Q: What is the target?

A: It is Cse2/CasB from Gammaproteobacteria, or possibly one domain of it, a subunit of the type I-E CRISPR Cascade complex.

Q: The target sequence is: MTMKLMVLKEDEQEPLKKWYEWIHDTKQKGERARLRRCSSLQEVISQNSFFRLSLPLQGYEKFSLDGLALIAGLLAWIKTPVETGLPEILGKGLDKPVLSELRFQRLLASDNPEEFFQSMRRAIIQGGEKANPVELADQIMHWYQQYKNPDWYQGQRQWQYRFAKPYYAQVN

The starting binder, with 67 residues, is: SISENLTEEDREIIREMRSILRKLKAEGASDETLEKQARFGVQVFIDYGEVSKESAEEIARRSLAAL

This is the structural model for those sequences.
């Protein structure tokens, strides 16, 4: 079943896929290492790898500086592209979820881009550095659009609901 | 007429949009900002399957009218 995207349109996906493949190519291990070492979004936006992503997308209003910095800084941590979305991965486990419910709730409570960056990066690491990269980029953009435009993202349109549903489907 | 194509759900969405847009206007948003916000908001509703692409322009127009 194809996962529905909420923000990314088809023509926006190809530059993201090309960038993801570029940053994870063995020829780019130095660029990837520098990007993974960024401890803040400010550090991300000064990387060559960030401009390789952002310049092709600069004509689209939906792609803000901070939104693209989140995508670059977080997708650099996805070593293994899979079809499964990140929240489903985080909720899996034999006796308990890979990411504890307490830590999952703290991720959902992120209220600024830097806090979201740190919490999501830790979640990606805890999940084994695997996710659907395009779906994760869409999740990140949904969170950021909600952060900037909260009035339009109420009830079932909230990012928290979208991200939590597949996690709790695994836990219960 | 155009109103015959709008569902009751579409009219509820227009009411929600107008509430949001009036809040933004009270906070100082310019007419240009309100138009951009209406188009952003309608696109959100399209993405959630709450508004059809065919109704989007009319919903945005009615949401902006006489704010």
């Amino acid at each position: 079943m194809t996962m529905k995207l909420m923000v990314l349109k088809e023509d926006e996906q190809e530059p993201l896929k090309k960038w993801y493949e570029w940053i994870h190519d063995t020829k780019q291990k130095g660029e990837r290492a520098r990007l993974r070492r960024c401890s803040s979004l400010q550090e991300v936006i000064s990387q060559n790898s960030f401009f390789r992503l952002s310049l092709p997308l600069q004509g689209y209003e939906k792609f803000s500086l901070d939104g693209l910095a989140l995508i670059a800084g977080l997708l650099a941590w996805i070593k293994t592209p899979v079809e499964t979305g990140l929240p489903e991965i985080l909720g899996k486990g034999l006796d308990k979820p890979v990411l504890s419910e307490l830590r999952f709730q703290r991720l959902l409570a992120s209220d600024n881009p830097e806090e979201f960056f740190q919490s999501m990066r830790r979640a990606i690491i805890q999940g084994g550095e695997k996710a659907n990269p395009v779906e994760l980029a869409d999740q990140i953009m949904h969170w950021y659009q909600q952060y900037k435009n909260p009035d339009w993202y109420q009830g079932q349109r909230q990012w928290q609901y979208r991200f939590a549903k597949p996690y709790y489907a695994q836990v219960n | 007429s155009i109103s015959e194509n709008l569902t009751e759900e579409d009219r509820e969405i227009i009411r929600e949009m107008r509430s949001i847009l009036r809040k933004l206007k009270a906070e100082g948003a310019s007419d240009e900002t309100l138009e951009k916000q209406a188009r952003f908001g309608v696109q959100v509703f399209i993405d959630y399957g709450e508004v059809s692409k065919e109704s989007a322009e009319e919903i945005a127009r009615r949401s902006l009218a006489a704010l």

Where do they meet?

A: The site includes the target's His142, Gln145, Asp151 and Trp152 in helices, and Met6, Lys9, Asn149, Tyr153 and Arg157 in loops. The binder faces it with helices 1 and 2 and a loop. All structures and binding effects here are a model's educated guesses, not measurements. Each mutant is built on and compared with the baseline, the best binder so far.

Q: Does p.Gln37Arg/p.Phe45Ser outperform the starting binder?

A: No, it is predicted to underperform badly. In helix 2, Arg37 keeps glutamine's hydrogen bond to the target's Asn149 but only rests against Trp152, which glutamine also bonded. Phe45 lay against the target's Trp152 and Arg157, whereas little Ser45 just grazes Arg157. The binder's Leu21, Lys23 and Phe40 lose packing too, which Tyr48's new contact with the target's Tyr153 apparently cannot offset.

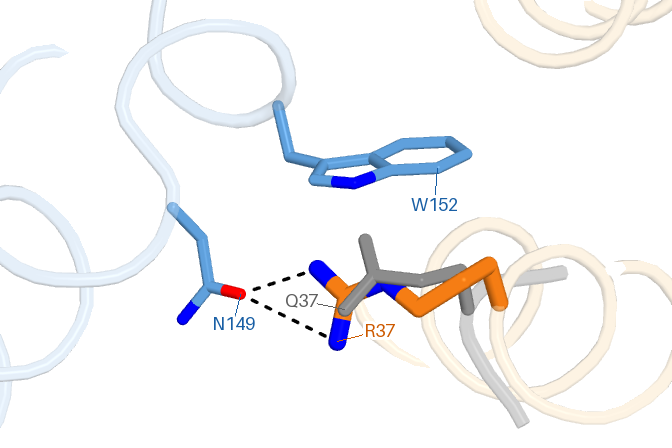
Position 37 in p.Gln37Arg beside Asn149 and Trp152, with the old side chain gray, the new one orange and target residues blue. Each close-up shows one of several predicted models, with close polar atoms joined by dashes; some don't hold up in repeat predictions, and the text doesn't count them.

Q: Should p.Ile20Thr/p.Glu50Leu go into affinity maturation?

A: No, it seems to undermine predicted binding severely. In helix 1, Ile20 covers the target's Asp151 and Trp152, while the smaller, polar threonine reaches only Trp152. In the loop, uncharged Leu50 cannot replace glutamate's salt bridge to the target's Arg157. Either loss could matter.

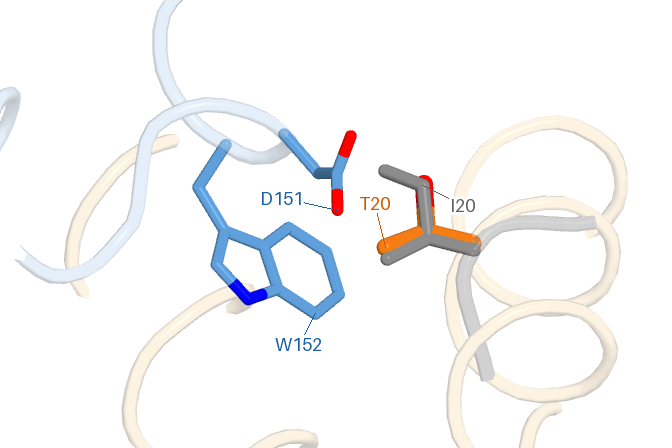
The change p.Ile20Thr with the target's Asp151 and Trp152.

Q: Does p.Ile20Trp/p.Lys23Arg strengthen binding?

A: No, predicted binding gets much weaker. The model cannot place this mutant reliably, so its contacts are unknown. In helix 1, Ile20 and Lys23 both lay against the target's Asp151, with lysine forming a salt bridge. Arginine preserves the charge, so crowding by tryptophan is a plausible but unproven cause.

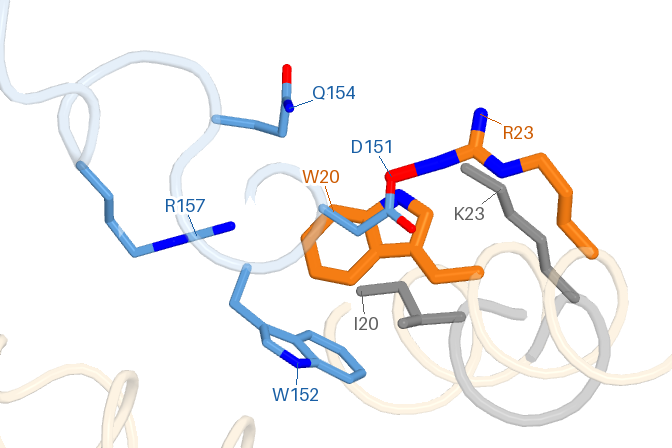
The changes p.Ile20Trp/p.Lys23Arg with the target's Asp151, Trp152, Gln154 and Arg157.

Q: Is p.Glu16Met/p.Leu21Ala a better binder than the baseline?

A: No, it is expected to be worse. Both changes remove something from helix 1. Neutral Met16 gives up glutamate's salt bridge to the target's Arg157, and Ala21 appears too short to reach the target's Trp152 as leucine did.

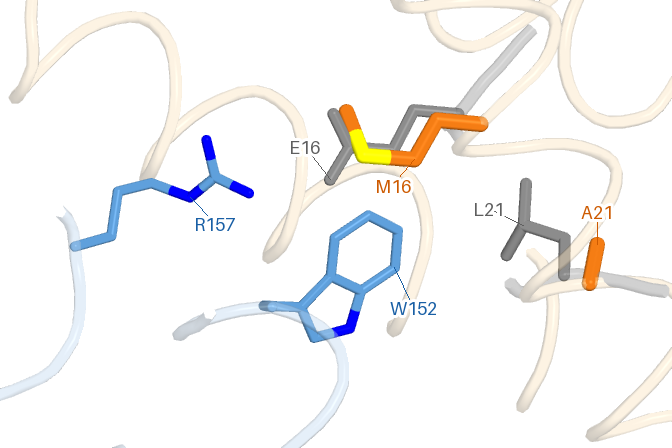
The changes p.Glu16Met/p.Leu21Ala with the target's Trp152 and Arg157.

Q: Is p.Phe40Met/p.Phe45Asn worth carrying forward?

A: No, modelled binding suffers greatly. Phe40 spans the target's Gln145, Asn149, Trp152 and Tyr153, but methionine retains only Asn149 and Trp152. Asn45 trades ring packing for a hydrogen bond to the target's Arg157. The binder also loses Glu16's salt bridge and Lys23's packing. Broad aromatic faces on helix 2 seem to suit this surface better.

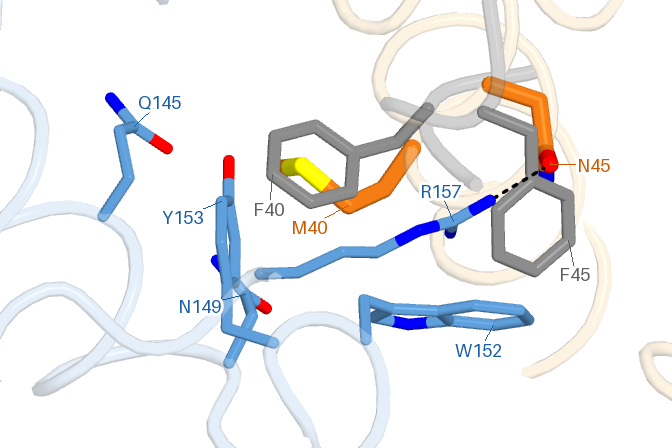
The changes p.Phe40Met/p.Phe45Asn with the target's Gln145, Asn149, Trp152, Tyr153 and Arg157.

Q: Does p.Glu16Trp/p.Gln43Thr tighten binding?

A: No, it is predicted to loosen it greatly. Trp16 only brushes the target's Arg157, so bulk appears a poor substitute for glutamate's charge. In helix 2, Thr43 loses glutamine's faint contact with the target's Lys9. The binder's Lys23 also stops packing against the target's Asp151.

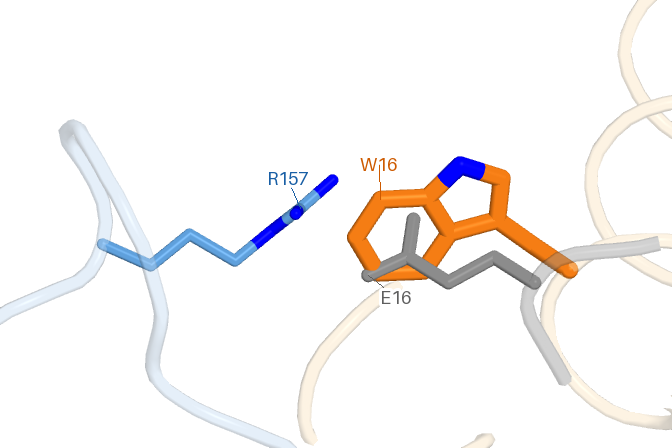
The change p.Glu16Trp with the target's Arg157.

Q: Does p.Met17Asp/p.Glu50His beat the baseline?

A: No, it is predicted to fall short, and it docks differently. Met17 in helix 1 lay against the target's Trp152, whereas Asp17 forms salt bridges with the target's Arg103 and Arg122. His50 has no lasting contact in place of the bridge to Arg157. Swapping a greasy contact for a charge while removing that bridge may make the original site less attractive.

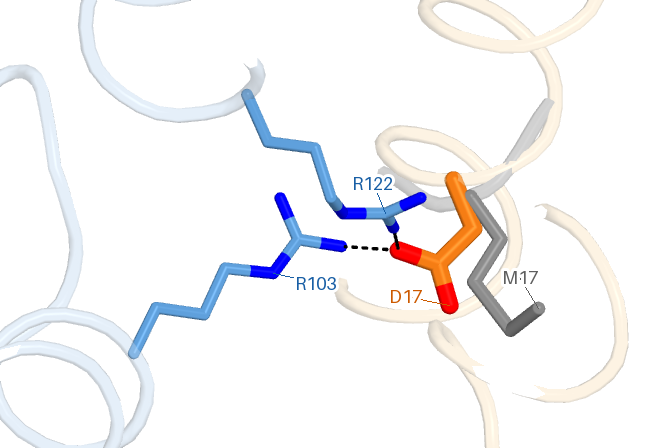
The change p.Met17Asp with the target's Arg103 and Arg122, the old binder overlaid on the new pose.

Q: Should p.Ile20Val/p.Gln37Met go into affinity maturation?

A: No, it seems very damaging to predicted binding. Val20 still touches the target's Asp151 and Trp152, but nonpolar Met37 loses glutamine's hydrogen bonds to Asn149 and Trp152. That points toward position 37, although valine's smaller size may contribute.

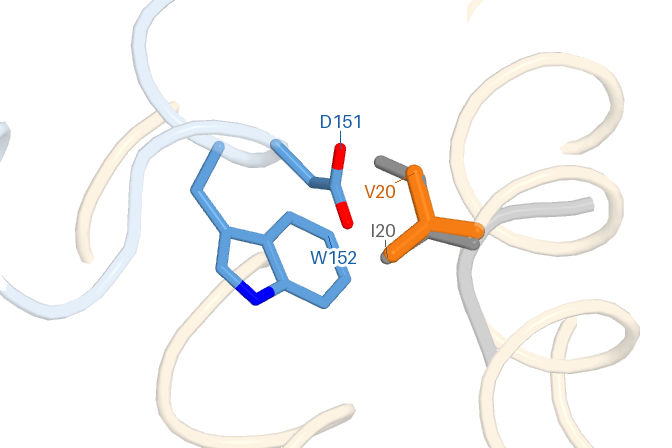
The change p.Ile20Val with the target's Asp151 and Trp152.

Q: Does p.Met17Tyr/p.Gly41Leu strengthen binding?

A: No, computed binding is far weaker, and no dependable pose emerges. Met17 rested on the target's Trp152, and Gly41 in helix 2 just skimmed it. Enlarging both may leave too little room for the tryptophan ring.

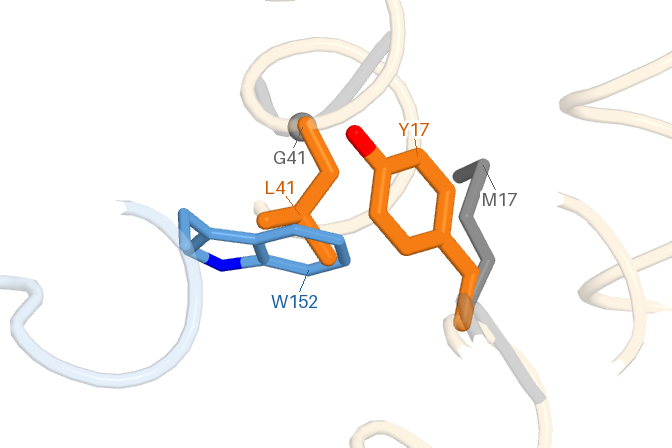
The changes p.Met17Tyr/p.Gly41Leu with the target's Trp152, the mutant overlaid on the earlier pose.

Q: Does p.Leu24Phe/p.Ser63Ala outperform the baseline?

A: Yes, it is predicted to, and it becomes the new baseline. In helix 1, Leu24 hardly reached the target's Asp151, while Phe24 settles against Trp152, plausibly extending the hydrophobic cover around that ring. Position 63 in helix 3 has no persistent target contact either way, though alanine may favor the helix, so the credit cannot be divided. The gain comes despite the binder's Gln37 losing its hydrogen bond to the target's Asn149.

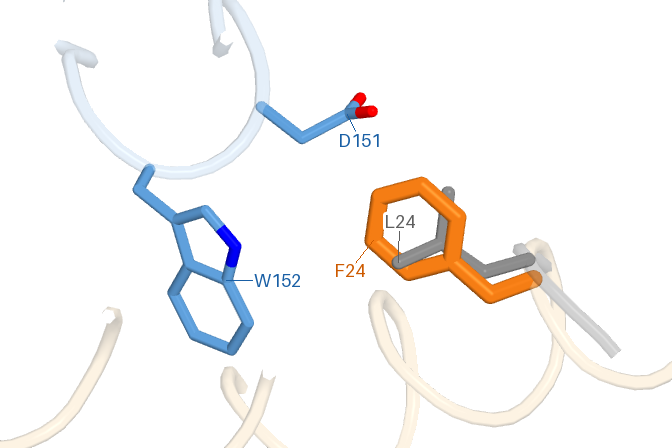
The change p.Leu24Phe with the target's Asp151 and Trp152.

Q: Is p.Glu16Asp/p.Phe45Val worth adding to that?

A: No, it seems to undermine modelled binding. Asp16 keeps the charge but loses the bridge to the target's Arg157, probably because it is shorter. Val45 leaves the target's Trp152 and scarcely meets Arg157, and the binder's Phe24 slips off Trp152 too.

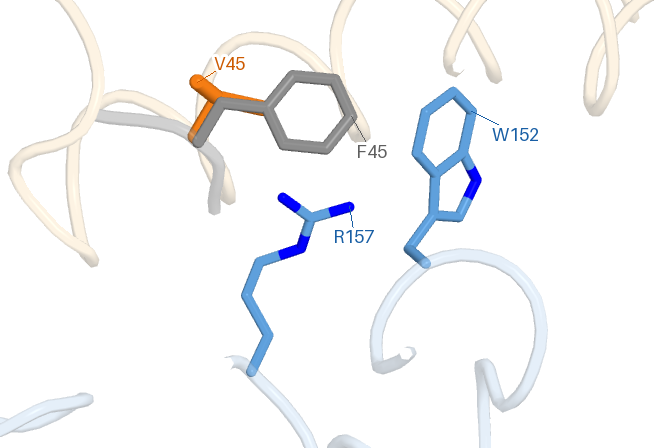
The change p.Phe45Val with the target's Trp152 and Arg157.

Q: Does p.Phe40Leu/p.Tyr48Ile tighten binding?

A: No, predicted binding gets much weaker. Like methionine earlier, Leu40 loses the target's Gln145 and Tyr153. In helix 2, Ile48 keeps tyrosine's packing against the target's Met6 and Arg157, but not its hydrogen bonds to His142 and the Arg157 backbone. The binder's Phe24 picks up the target's Asp151, apparently too little to make up for removing both rings.

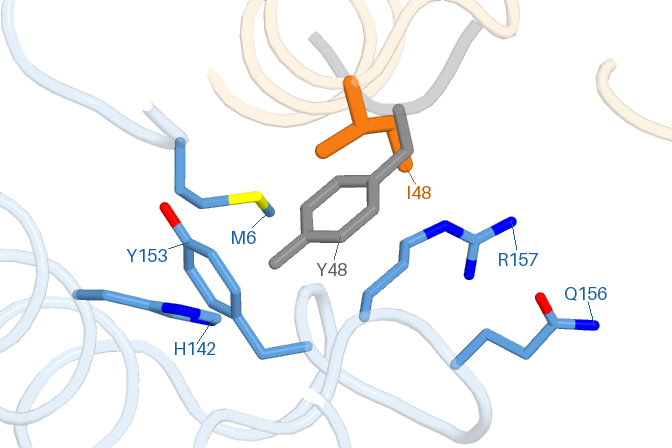
The change p.Tyr48Ile with the target's Met6, His142, Tyr153, Gln156 and Arg157.

Q: Is p.Ile20Asp/p.Phe45Gln a better binder than the baseline?

A: No, it is expected to be far worse, and its placement is uncertain. Both changes replace hydrophobic neighbors of the target's Trp152 with polar ones. Asp20 would also put a negative charge beside the target's Asp151, which likely repels it.

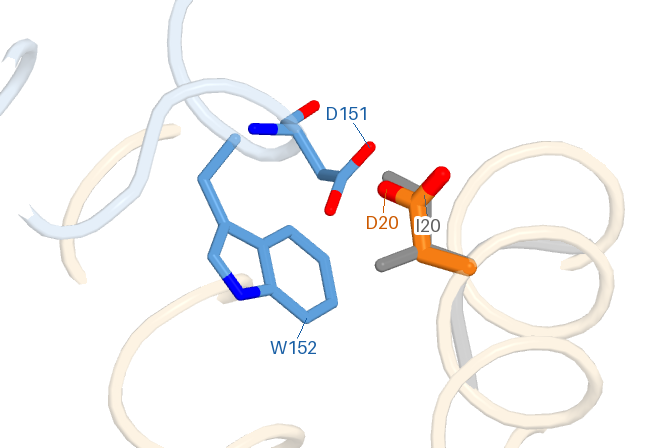
The change p.Ile20Asp with the target's Asp151 and Trp152, the mutant overlaid on the earlier pose.

Q: Should p.Ile2Phe/p.Tyr48His go into affinity maturation?

A: Yes, it seems to boost predicted binding, and it becomes the baseline. His48 still lies against the target's Met6 and Arg157 but drops tyrosine's hydrogen bonds, so those look dispensable. Position 2, in a loop, stays off the target, while the binder's Phe24 gains contact with the target's Asp151. Ile48 showed the same pattern in a mutant that fared badly, so these contacts do not explain the gain, and neither change can claim it alone.

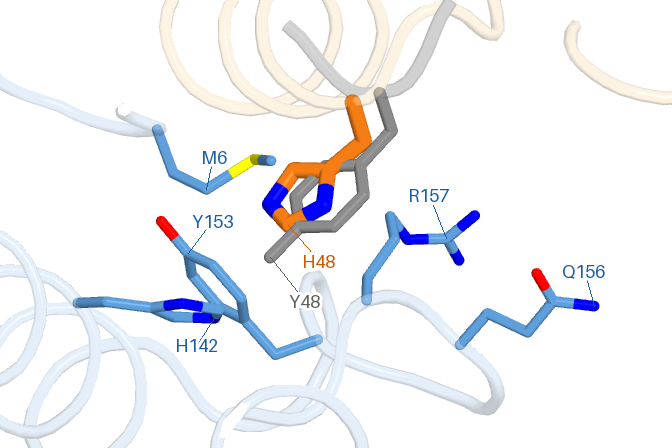
The change p.Tyr48His with the target's Met6, His142, Tyr153, Gln156 and Arg157.

Q: Does p.Gly41Met/p.Val44Ile strengthen binding?

A: No, modelled binding drops sharply, leaving no trustworthy pose. In helix 2, Gly41 sat by the target's Trp152 and Val44 against Tyr153. As with the Leu41 mutant, added bulk may prevent a close approach, though Ile44 could share the blame.

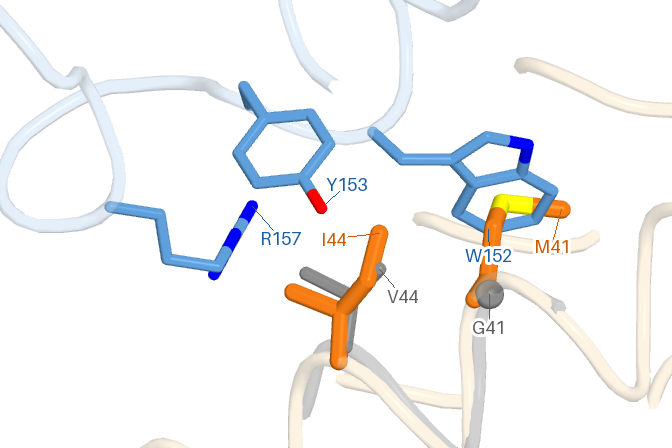
The changes p.Gly41Met/p.Val44Ile with the target's Trp152, Tyr153 and Arg157, the mutant overlaid on the earlier pose.

Q: Does p.Asp47Glu/p.His48Trp outperform the baseline?

A: No, they are predicted to perform alike, so the baseline stays. Trp48 keeps the target's Met6 and Arg157, adds Val7, His142, Tyr153 and Gln156, and hydrogen-bonds to the Gln156 backbone. Next door in helix 2, however, Glu47 loses aspartate's salt bridge to the target's Lys9 and its firm contact with Met6. Gain and loss may cancel.

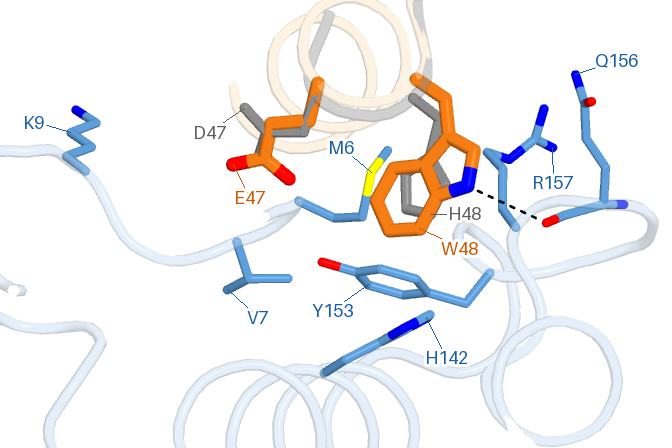
The changes p.Asp47Glu/p.His48Trp with the target's Met6, Val7, Lys9, His142, Tyr153, Gln156 and Arg157.

Q: Is p.Met17Arg/p.Val44Leu worth carrying forward?

A: No, predicted binding falls steeply, and the model finds no convincing arrangement. Arg17 would bring a charge to methionine's hydrophobic spot against the target's Trp152, and Leu44 may be too long for valine's place against Tyr153. Either could disrupt the fit.

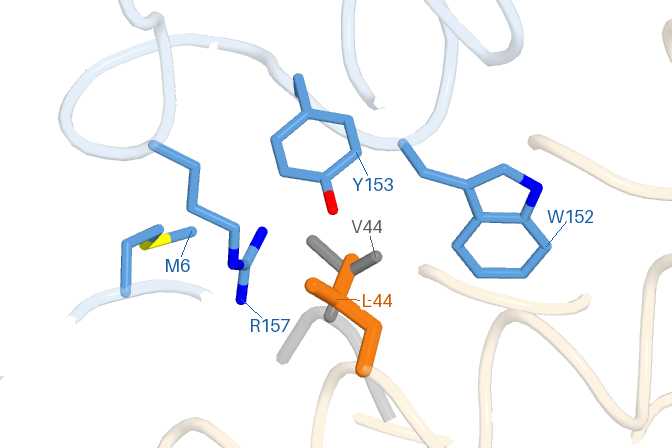
The change p.Val44Leu with the target's Met6, Trp152, Tyr153 and Arg157.

Q: Which design is best overall?

A: The one carrying p.Ile2Phe/p.Leu24Phe/p.Tyr48His/p.Ser63Ala. It is predicted to bind far better than the start, with a confidently modelled interface.

Its sequence is: SFSENLTEEDREIIREMRSILRKFKAEGASDETLEKQARFGVQVFIDHGEVSKESAEEIARRALAAL

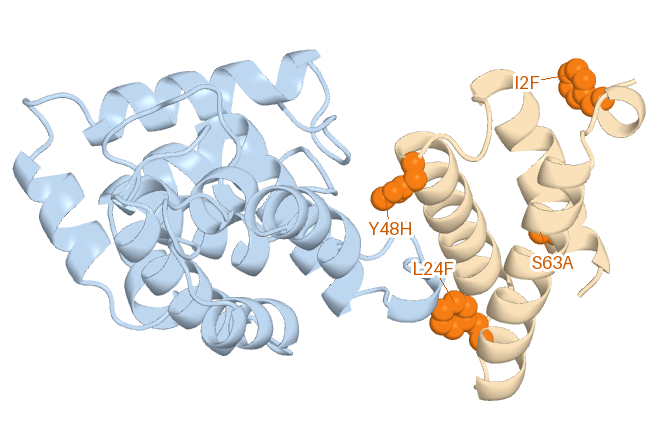
The final complex, with the target pale blue, the binder pale orange and side chains that differ from the start as orange spheres.

Q: What does this target want from a binder?

A: The predictions favor a hydrophobic pocket around the target's Trp152, formed by the binder's Met17, Ile20, Leu21, Phe24, Phe40 and Phe45, with Gln37 hydrogen-bonding to it. They favor tiny Gly41 beside that ring and compact Val44 against the target's Tyr153. Position 48 seems suited to a ring against the target's Met6 and Arg157, with histidine in the best design.

Around this core, they favor complementary charges with the right reach: the binder's Glu16 and Glu50 for the target's Arg157, Lys23 for Asp151, and Asp47 for Lys9. The best design also pairs its Lys36 with the target's Glu61.

The predictions argue against shrinking Phe40 or Phe45, putting charge at 17 or 20, enlarging 20, 41 or 44, and giving up the bridges to Arg157. Because every change comes paired with another, these are patterns across mutants, and no single position's effect is isolated.